# Substitutions in an antibody Fv against a DUF427 protein

The target is a DUF427 domain-containing protein from Actinomycetes, possibly a single domain of it: MRRHSVIASLDGIVLARTERALRIEGNYYIPEGDVRVTLRSSVLTTLCVWKGVARYRHLELDDRTLPDAAWTYPLPSPLAWPIRRMIAFAPGSGVVVHRAKEYRP

The starting heavy and light chains, each numbered sequentially, are: VH: EVQLVESGGGLVQPGGSLRLSCAASGFTFSDGRMHWVRQAPGKGLEWVASIFPGSGSTSYADSVKGRFTISADTSKNTAYLQMNSLRAEDTAVYYCARFKRYDSGNPSGYPYAFAYWGQGTLVTVSS VL: DIQMTQSPSSLSASVGDRVTITCRASQSDVLVVAWYQQKPGKAPKLLIYSTDKLYSGVPSRFSGSRSGTDFTLTISSLQPEDFATYYCQQLEPGPSTFGQGTKVEIK

The two are predicted to dock like this:
């Protein structure tokens, strides 16, 4: 799988930066250790038939909380194993994920 | 009017303990992270610890881990810093600080930085 | 941990001078900083957030910029009330760190 350099941001706040993102079905998956902000466990889960159970996280910033703004696959299917425990930011959350060379604050 | 008021500073011997308080008013206490930042006499600013009162999430500088505990009481709009095993290098003015509250009804131009500071409380660790 | 190295540590200037203070990040993944002003016996005051955005009520003679790992605070025409110590701060990646400060004194 190809690795990507990406920056995730919200309103000029840098949430994550990595050189090791994976892209699946239009979503960037970022290593959990490259996320710079607090992600707090949510009760929300969803099922993807081929990836497994996604568990959602609340994004906790110094000045706000974005509920269910990210998800992760703690125990994905074998085919999706490369994204295990990686973080994807939800589309429509307000978080924008750019390729690093395209990032403009 | 937003106010942060620190209290509880004083003179303490090495190895002693002290508890600082940061009383907050003029905003919703639980909706943002509270921070402690210290400044040794004649020196620069050093971040110490933070808490998000709503979730109880905490973070600490390496220099204070295991010795200091940050907590919050949302019913009193107050954050606390319990300082144990104090050392001479902990001598400083201790500030509480926080960001301006984000308002989704007016989302542009909000600073993501320490907009609010208390006036500080002096802790002196000396024999 | 990230080091933020300010230069100069002090400077002497006259009213009306252009003053430039630089803060260098130890790592290239520091993308934004904040700038604070502090006068003796007072708490710091926010000047600039997100590298180049002016906080409410801060005079337009203050500005911020970035070039690579160097972040710059500029005072275009120094005023008597601007004699103070200035600090930069990185917030991400954690833990947050401050520069050691730059004291601006009357020449």
């Amino acid at each position: 799988m190809r690795r990507h350099s990406v920056i995730a941001s919200l309103d000029g706040i840098v949430l994550a930066r990595t050189e090791r993102a994976l892209r699946i079905e239009g979503n960037y998956y970022i290593p959990e250790g490259d996320v710079r902000v607090t992600l707090r466990s949510s009760v929300l889960t969803t099922l993807c038939v081929w990836k497994g159970v996604a568990r959602y996280r609340h994004l906790e910033l110094d000045d706000r909380t974005l509920p269910d703004a990210a998800w992760t696959y703690p125990l994905p299917s074998p085919l999706a194993w490369p994204i295990r425990r990686m973080i994807a930011f939800a589309p429509g959350s307000g978080v924008v994920v750019h390729r690093a060379k395209e990032y403009r604050p | 009017e937003v106010q942060l008021v620190e209290s509880g500073g004083g003179l303490v011997q090495p190895g002693g303990s002290l508890r600082l308080s940061c009383a907050a008013s003029g905003f919703t206490f639980s909706d943002g992270r509270m921070h402690w930042v210290r400044q040794a006499p004649g020196k620069g600013l050093e971040w110490v610890a933070s808490i998000f009162p709503g979730s109880g999430s905490t973070s600490y500088a390496d220099s204070v881990k295991g010795r200091f505990t940050i907590s919050a009481d949302t019913s009193k709009n107050t954050a606390y810093l319990q300082m144990n095993s104090l050392r001479a290098e902990d001598t400083a003015v201790y500030y509480c600080a926080r960001f301006k509250r984000y308002d989704s009804g007016n989302p542009s131009g909000y600073p993501y930085a320490f907009a609010y500071w208390g006036q500080g409380t002096l802790v002196t660790v000396s024999s | 941990d990230i080091q933020m190295t300010q230069s100069p540590s002090s400077l002497s200037a006259s009213v009306g001078d252009r003053v430039t203070i630089t803060c260098r990040a130890s790592q290239s993944d520091v993308l934004v900083v904040a700038w604070y002003q502090q006068k003796p016996g007072k708490a710091p005051k926010l000047l600039i957030y997100s590298t180049d955005k002016l906080y409410s009520g801060v005079p337009s003679r203050f500005s911020g910029s970035r070039s690579g790992t160097d972040f710059t605070l500029t005072i275009s025409s120094l005023q008597p009330e601007d004699f103070a110590t200035y600090y930069c701060q990185q917030l991400e990646p954690g833990p947050s760190t401050f520069g050691q400060g730059t004291k601006v004194e009357i020449k």

Every structure and binding outcome here comes from computation, not from experiment.

1. Light Pro95→Gly, in CDR-L3, is predicted to improve binding and becomes the baseline. Neither residue holds a steady contact with the target, but the interface shifts. Heavy Phe99 gains contact with target Asp63, light Asp29 with target Arg17, and light Leu31 with target Gly12. Light Ser28 and Asp29 give up backbone hydrogen bonds, and heavy Tyr112 leaves target Leu61. Glycine's flexibility may let the loops settle differently.

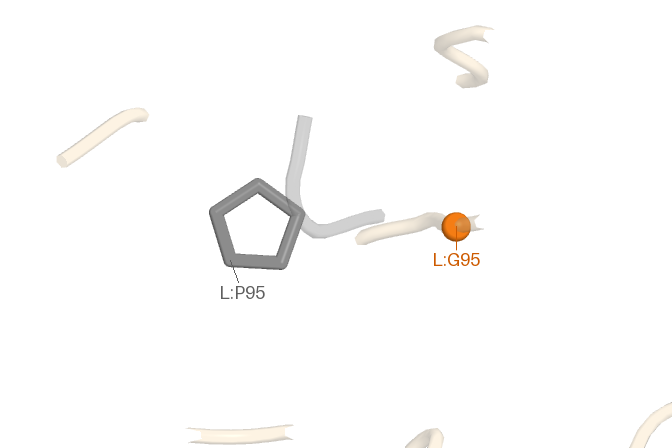
Light Pro95→Gly, with the old binder laid onto the new pose, has the old side chain in gray and the new in orange, while target residues, blue in close-ups, are too distant to be drawn. Only one of the repeated predictions is pictured each time, with dashes for its possible hydrogen bonds; the text counts only contacts that most of the models share.

2. With heavy Phe52→His/light Leu31→Gln, predicted affinity falls, so the baseline stays. In CDR-H2, His52 rests against target Glu60 as phenylalanine did. In CDR-L1, Gln31 keeps target Gly12 and Tyr103 but loses Val14, a nonpolar neighbor that plausibly suits leucine better. Heavy Tyr112 also loses its hydrogen bond to the backbone of target Asp62. Either substitution could be responsible.

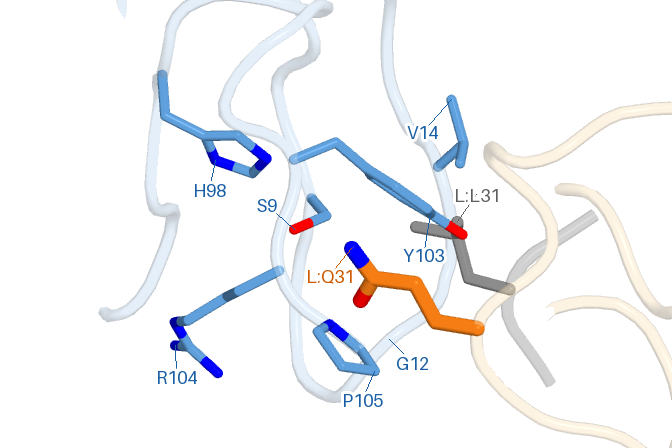
Light Leu31→Gln is shown with nearby target residues, including Gly12, Val14 and Tyr103.

3. Heavy Gly32→Arg/light Glu92→Trp is predicted to bind far worse and is dropped. The original residues, in CDR-H1 and CDR-L3, only graze target Asp62, and the variant yields no reliable pose from which to read new contacts. Both replacements add bulk, so crowding is a possible cause, though their effects cannot be separated.

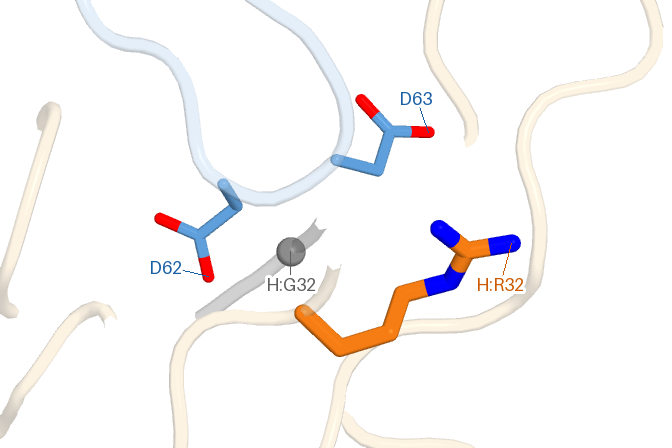
Heavy Gly32→Arg is shown beside target Asp62 and Asp63.

4. Heavy Tyr110→Ser, in CDR-H3, is expected to help and joins the baseline. Neither the large aromatic ring nor the small polar serine makes a lasting contact with the target, so the contacts do not explain the gain.

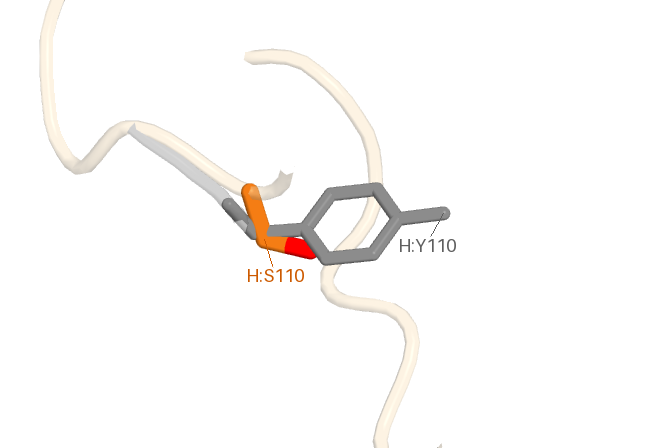
Heavy Tyr110→Ser is shown, with no target residue near enough to draw.

5. Heavy Arg33→Pro, in CDR-H1, is predicted to impair binding severely and is discarded. Arg33 lies against target Asp62, and their backbones share a hydrogen bond. The proline variant cannot be placed with confidence. Proline lacks both the backbone NH and a positive charge, and either could matter beside this acidic loop.

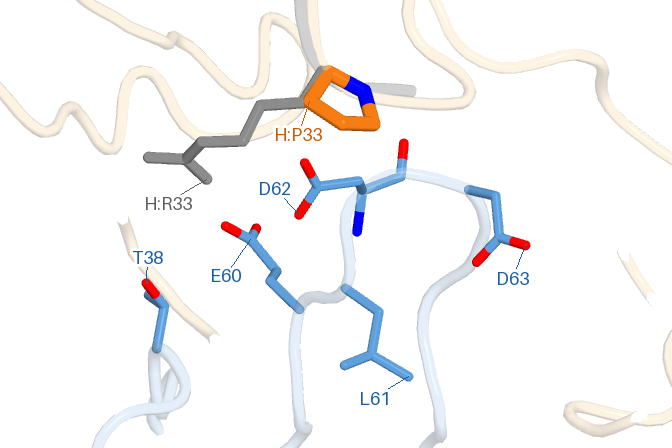
Heavy Arg33→Pro, laid onto the earlier design's pose, is shown near target Glu60, Leu61 and Asp62.

6. Heavy Ser55→Glu, in CDR-H2, leaves predicted affinity about the same and is not kept. Serine touches target Arg40 and hydrogen-bonds to Glu60. Glutamate forms a salt bridge with Arg40 but gives up the Glu60 bond, while heavy Ser57 picks one up. The exchange appears to be even: a new salt bridge need not bring a net gain.

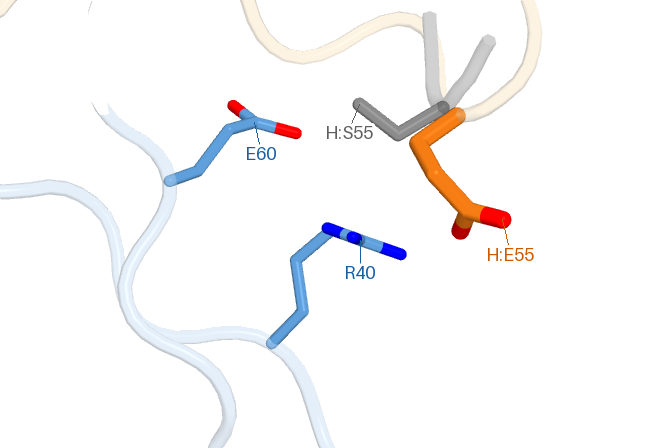
Heavy Ser55→Glu is shown with target Arg40 and Glu60.

7. Predicted affinity falls sharply with light Val32→Ala/Pro93→Tyr, and the pair is rejected. In CDR-L1, valine sits against target Gly12, which alanine scarcely reaches. In CDR-L3, proline meets the nonpolar target residues Ile13, Val37 and Leu61. Tyrosine loses Ile13 and extends to Arg36, Thr38 and Glu60, hydrogen-bonding to Thr38 and the Glu60 backbone. Meanwhile, light Gly94 loses its backbone hydrogen bond to target Asp62. Tyrosine's added contacts do not rescue the pair, though either substitution may carry the cost.

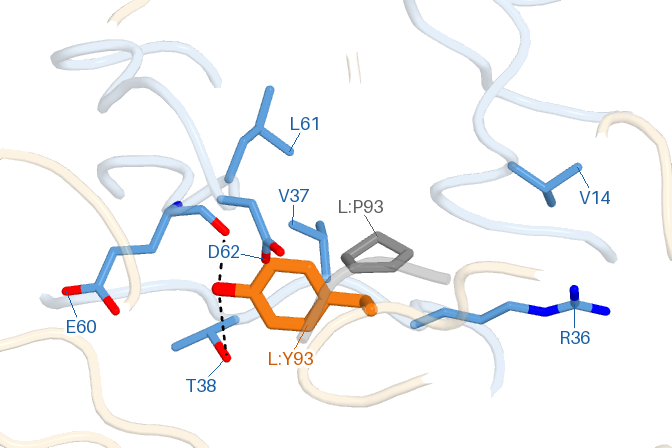
Light Pro93→Tyr is shown among target residues including Val37, Thr38, Glu60 and Leu61.

8. Heavy Phe99→Ile/Ser108→Lys, both in CDR-H3, is predicted to bind better, and both enter the baseline. Ile99 contacts target Asp62 and Asp63 as phenylalanine did, while position 108 has no stable contact before or after. Heavy Arg33 gains a salt bridge with Asp62 and heavy Tyr112 regains target Leu61, although heavy Ser55 slips away from target Arg40. The smaller isoleucine may let the acidic loop seat more closely, or lysine may add favorable charge at a distance. Neither can be credited alone.

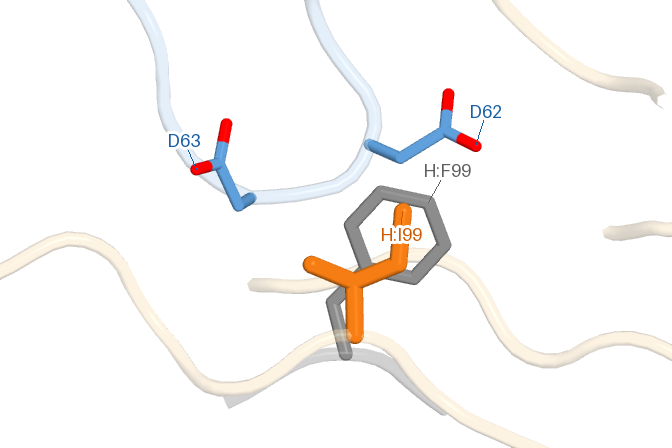
Heavy Phe99→Ile is shown next to target Asp62 and Asp63.

9. Heavy Phe52→His/Lys100→Asn is expected to hurt, and the baseline holds. His52 stays against target Glu60 and adds a hydrogen bond to it. In CDR-H3, Asn100 only brushes target Asp63, as lysine did, but carries no positive charge. Heavy Tyr112 loses a hydrogen bond to target Asp62, and light Pro93 loses target Leu61. As in step 2, His52 accompanies a lost Tyr112 hydrogen bond, but a second substitution again clouds the cause.

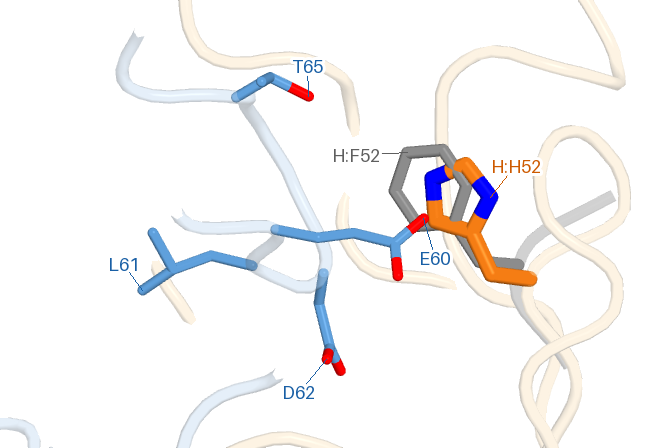
Heavy Phe52→His is shown with target Glu60, Leu61, Asp62 and Thr65.

10. Heavy Gly32→His is predicted to impair binding greatly and is set aside. Glycine hardly meets target Asp62, whereas histidine presses against Asp63. Heavy Tyr102, in CDR-H3, loses its backbone hydrogen bond with Asp63 and its contacts with Asp63 and Arg64. New contacts elsewhere, including a salt bridge from heavy Arg101 to target Asp11, do not compensate. A side chain here seems to disrupt the fit between CDR-H3 and the acidic loop, which is also consistent with step 3.

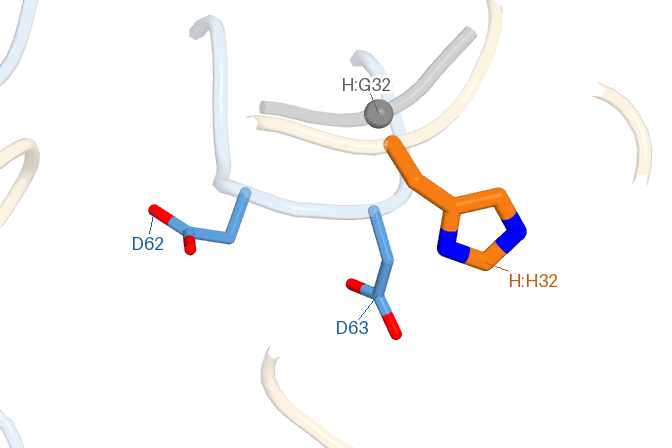
Heavy Gly32→His is shown alongside target Asp62 and Asp63.

11. Light Asp29→Pro, in CDR-L1, is predicted to bind worse, so aspartate remains. Aspartate lies against target Arg17 and forms a salt bridge with Arg36. Proline keeps Arg17 and adds Ile7 and Tyr103, but cannot form the bridge. The bond from heavy Tyr112 to target Asp62 and the contact from light Pro93 to target Leu61 also go. Between these arginines, negative charge appears more useful than extra nonpolar contact.

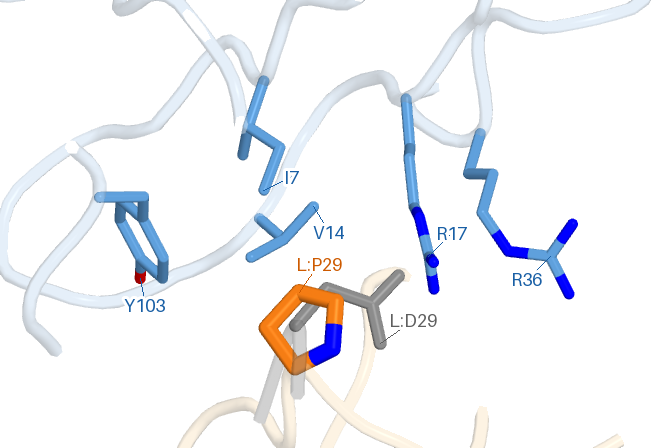
Light Asp29→Pro is shown with target Ile7, Val14, Arg17, Arg36 and Tyr103.

12. Predicted affinity falls with heavy Arg101→Phe, in CDR-H3, and it is not adopted. Both side chains make only glancing contact with target Asp63, and light Pro93 loses target Leu61. A large nonpolar ring may sit poorly at this polar edge, but the contacts offer little explanation.

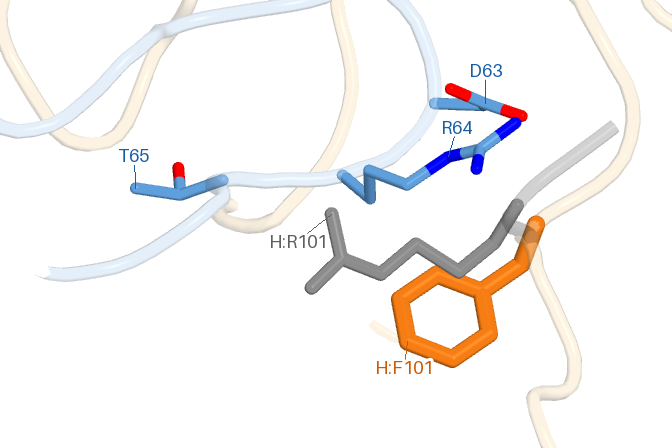
Heavy Arg101→Phe is shown near target Asp63, Arg64 and Thr65.

13. Heavy Arg33→Lys is expected to hurt badly, and arginine stays. Lysine preserves the backbone hydrogen bond and salt bridge with target Asp62 but loses the bridge to Glu60. Heavy Tyr112 and light Pro93 both leave target Leu61, and light Gly94 loses its bond to Asp62. A new salt bridge from light Glu92 to target Arg36 does not make up for this. Charge alone seems insufficient: arginine's broad guanidinium group can span Glu60 and Asp62, which lysine's single amine fails to do here.

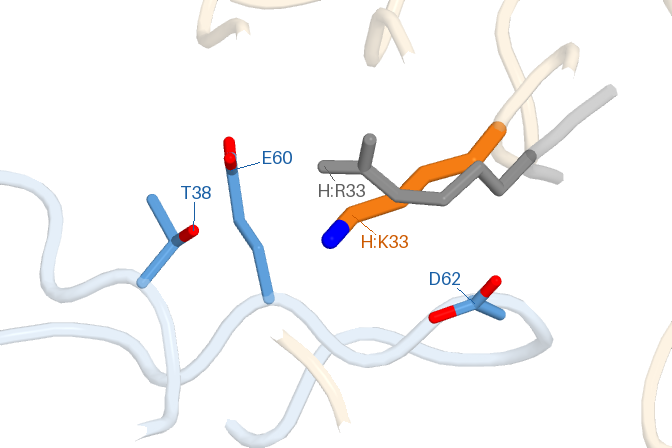
Heavy Arg33→Lys is shown with target Thr38, Glu60 and Asp62.

14. Heavy Gly32→Leu/Arg101→Ile is predicted to bind much worse and is abandoned. The original residues lie at the margins of target Asp62 and Asp63, respectively, and the variant has no dependable pose. Step 10 makes the loss of glycine the likelier cause, although isoleucine may contribute.

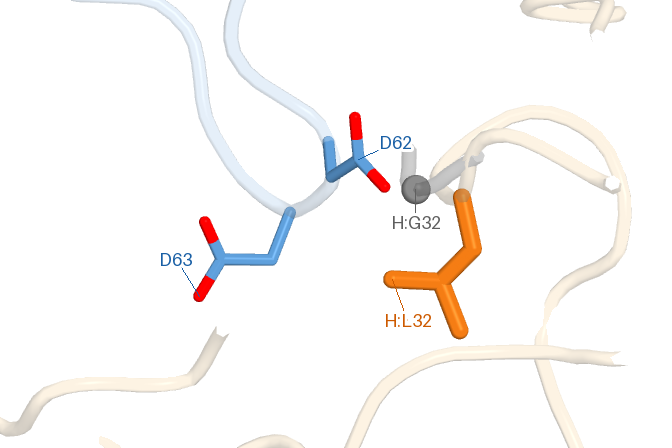
Heavy Gly32→Leu is shown by target Asp62 and Asp63.

15. Heavy Arg101→Thr makes little difference to predicted binding, and the baseline is retained. Threonine, like arginine, just skims target Asp63, so positive charge seems dispensable here. Light Pro93 loses target Leu61 as in step 12, which suggests that phenylalanine's penalty came from something else, perhaps its bulky, nonpolar ring.

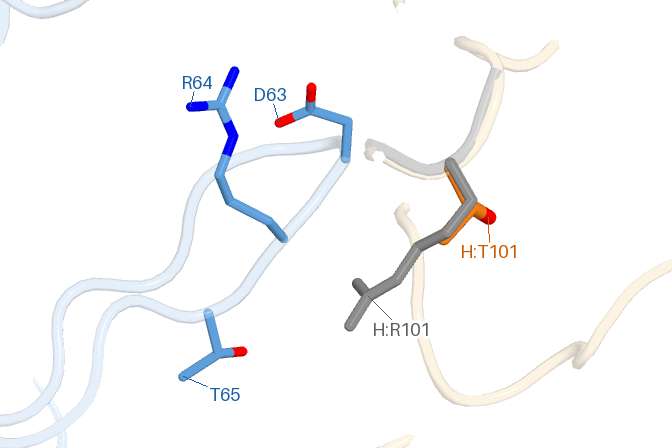
Heavy Arg101→Thr is shown beside target Asp63, Arg64 and Thr65.

16. With heavy Arg33→Phe, predicted affinity falls steeply, and the substitution is rejected. No trustworthy pose emerges. Phenylalanine retains a backbone NH but cannot replace arginine's salt bridges to target Glu60 and Asp62. Together with proline and lysine, it suggests that this position needs both arginine's charge and its shape.

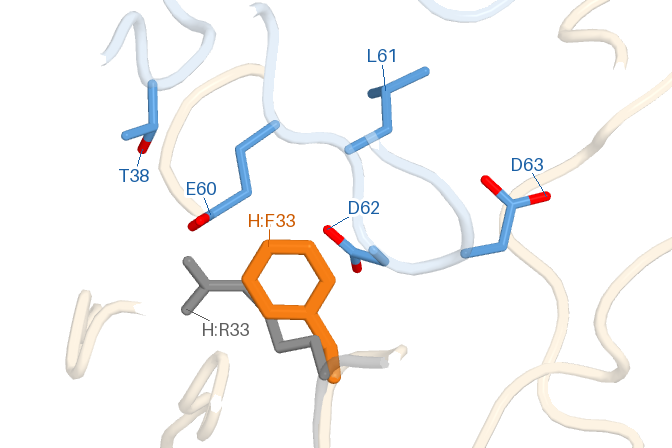
Heavy Arg33→Phe, laid onto the earlier design's pose, is shown with target residues including Glu60 and Asp62.

17. Light Val32→Gly is predicted to impair binding heavily, so valine is kept. Valine rests on target Gly12, which glycine only just reaches. Heavy Tyr102 loses its backbone bond with target Asp63, heavy Tyr112 loses target Leu61, and light Pro93 loses target Arg36. Valine probably fills space beside Gly12 and steadies both chains on the target, so alanine may likewise have contributed to the loss in step 7.

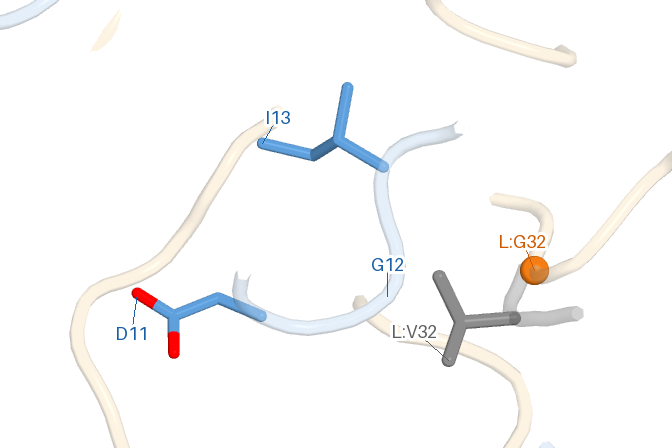
Light Val32→Gly is shown with target Asp11, Gly12 and Ile13.

The best design is the baseline from step 8, carrying light Pro95→Gly and heavy Phe99→Ile/Ser108→Lys/Tyr110→Ser. It is predicted to bind far better than the start, with a confidently modelled interface.

Its sequences are: VH: EVQLVESGGGLVQPGGSLRLSCAASGFTFSDGRMHWVRQAPGKGLEWVASIFPGSGSTSYADSVKGRFTISADTSKNTAYLQMNSLRAEDTAVYYCARIKRYDSGNPKGSPYAFAYWGQGTLVTVSS VL: DIQMTQSPSSLSASVGDRVTITCRASQSDVLVVAWYQQKPGKAPKLLIYSTDKLYSGVPSRFSGSRSGTDFTLTISSLQPEDFATYYCQQLEPGGSTFGQGTKVEIK

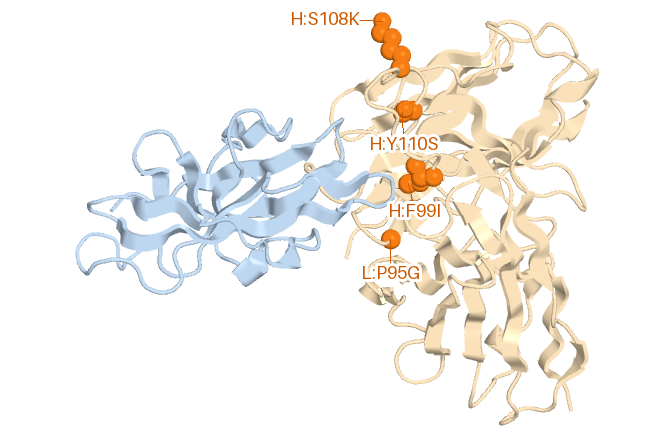
The final complex has the target in pale blue, the binder in pale orange and the side chains that differ from the start as orange spheres.

The predictions favor a binder that surrounds the target's acidic stretch from Glu60 to Asp63. Heavy position 33 calls for arginine, bridging Glu60 and Asp62. Hydrogen bonds from heavy His35, heavy Tyr112 and the light Gly94 backbone also hold Asp62, while heavy Tyr102 pairs with the Asp63 backbone. Heavy Phe52 lies against Glu60, and heavy Ile99 against Asp62 and Asp63. Heavy position 32 is best left as glycine.

On the light chain, the predictions favor nonpolar side chains: Val32 against target Gly12, Leu31 against Val14, and Pro93 against Ile13, Val37 and Leu61, though only Val32 is tested alone. An acidic residue at light 29 suits target Arg17 and Arg36.

The modelled gains come largely from positions without steady target contact, including glycine at light 95 and serine at heavy 110. Heavy 55 tolerates glutamate, and heavy 101 tolerates threonine but not phenylalanine. The predictions argue against replacing heavy Arg33, adding bulk at heavy 32, shrinking light Val32, or accepting new contacts at the expense of those around the target's acidic loop.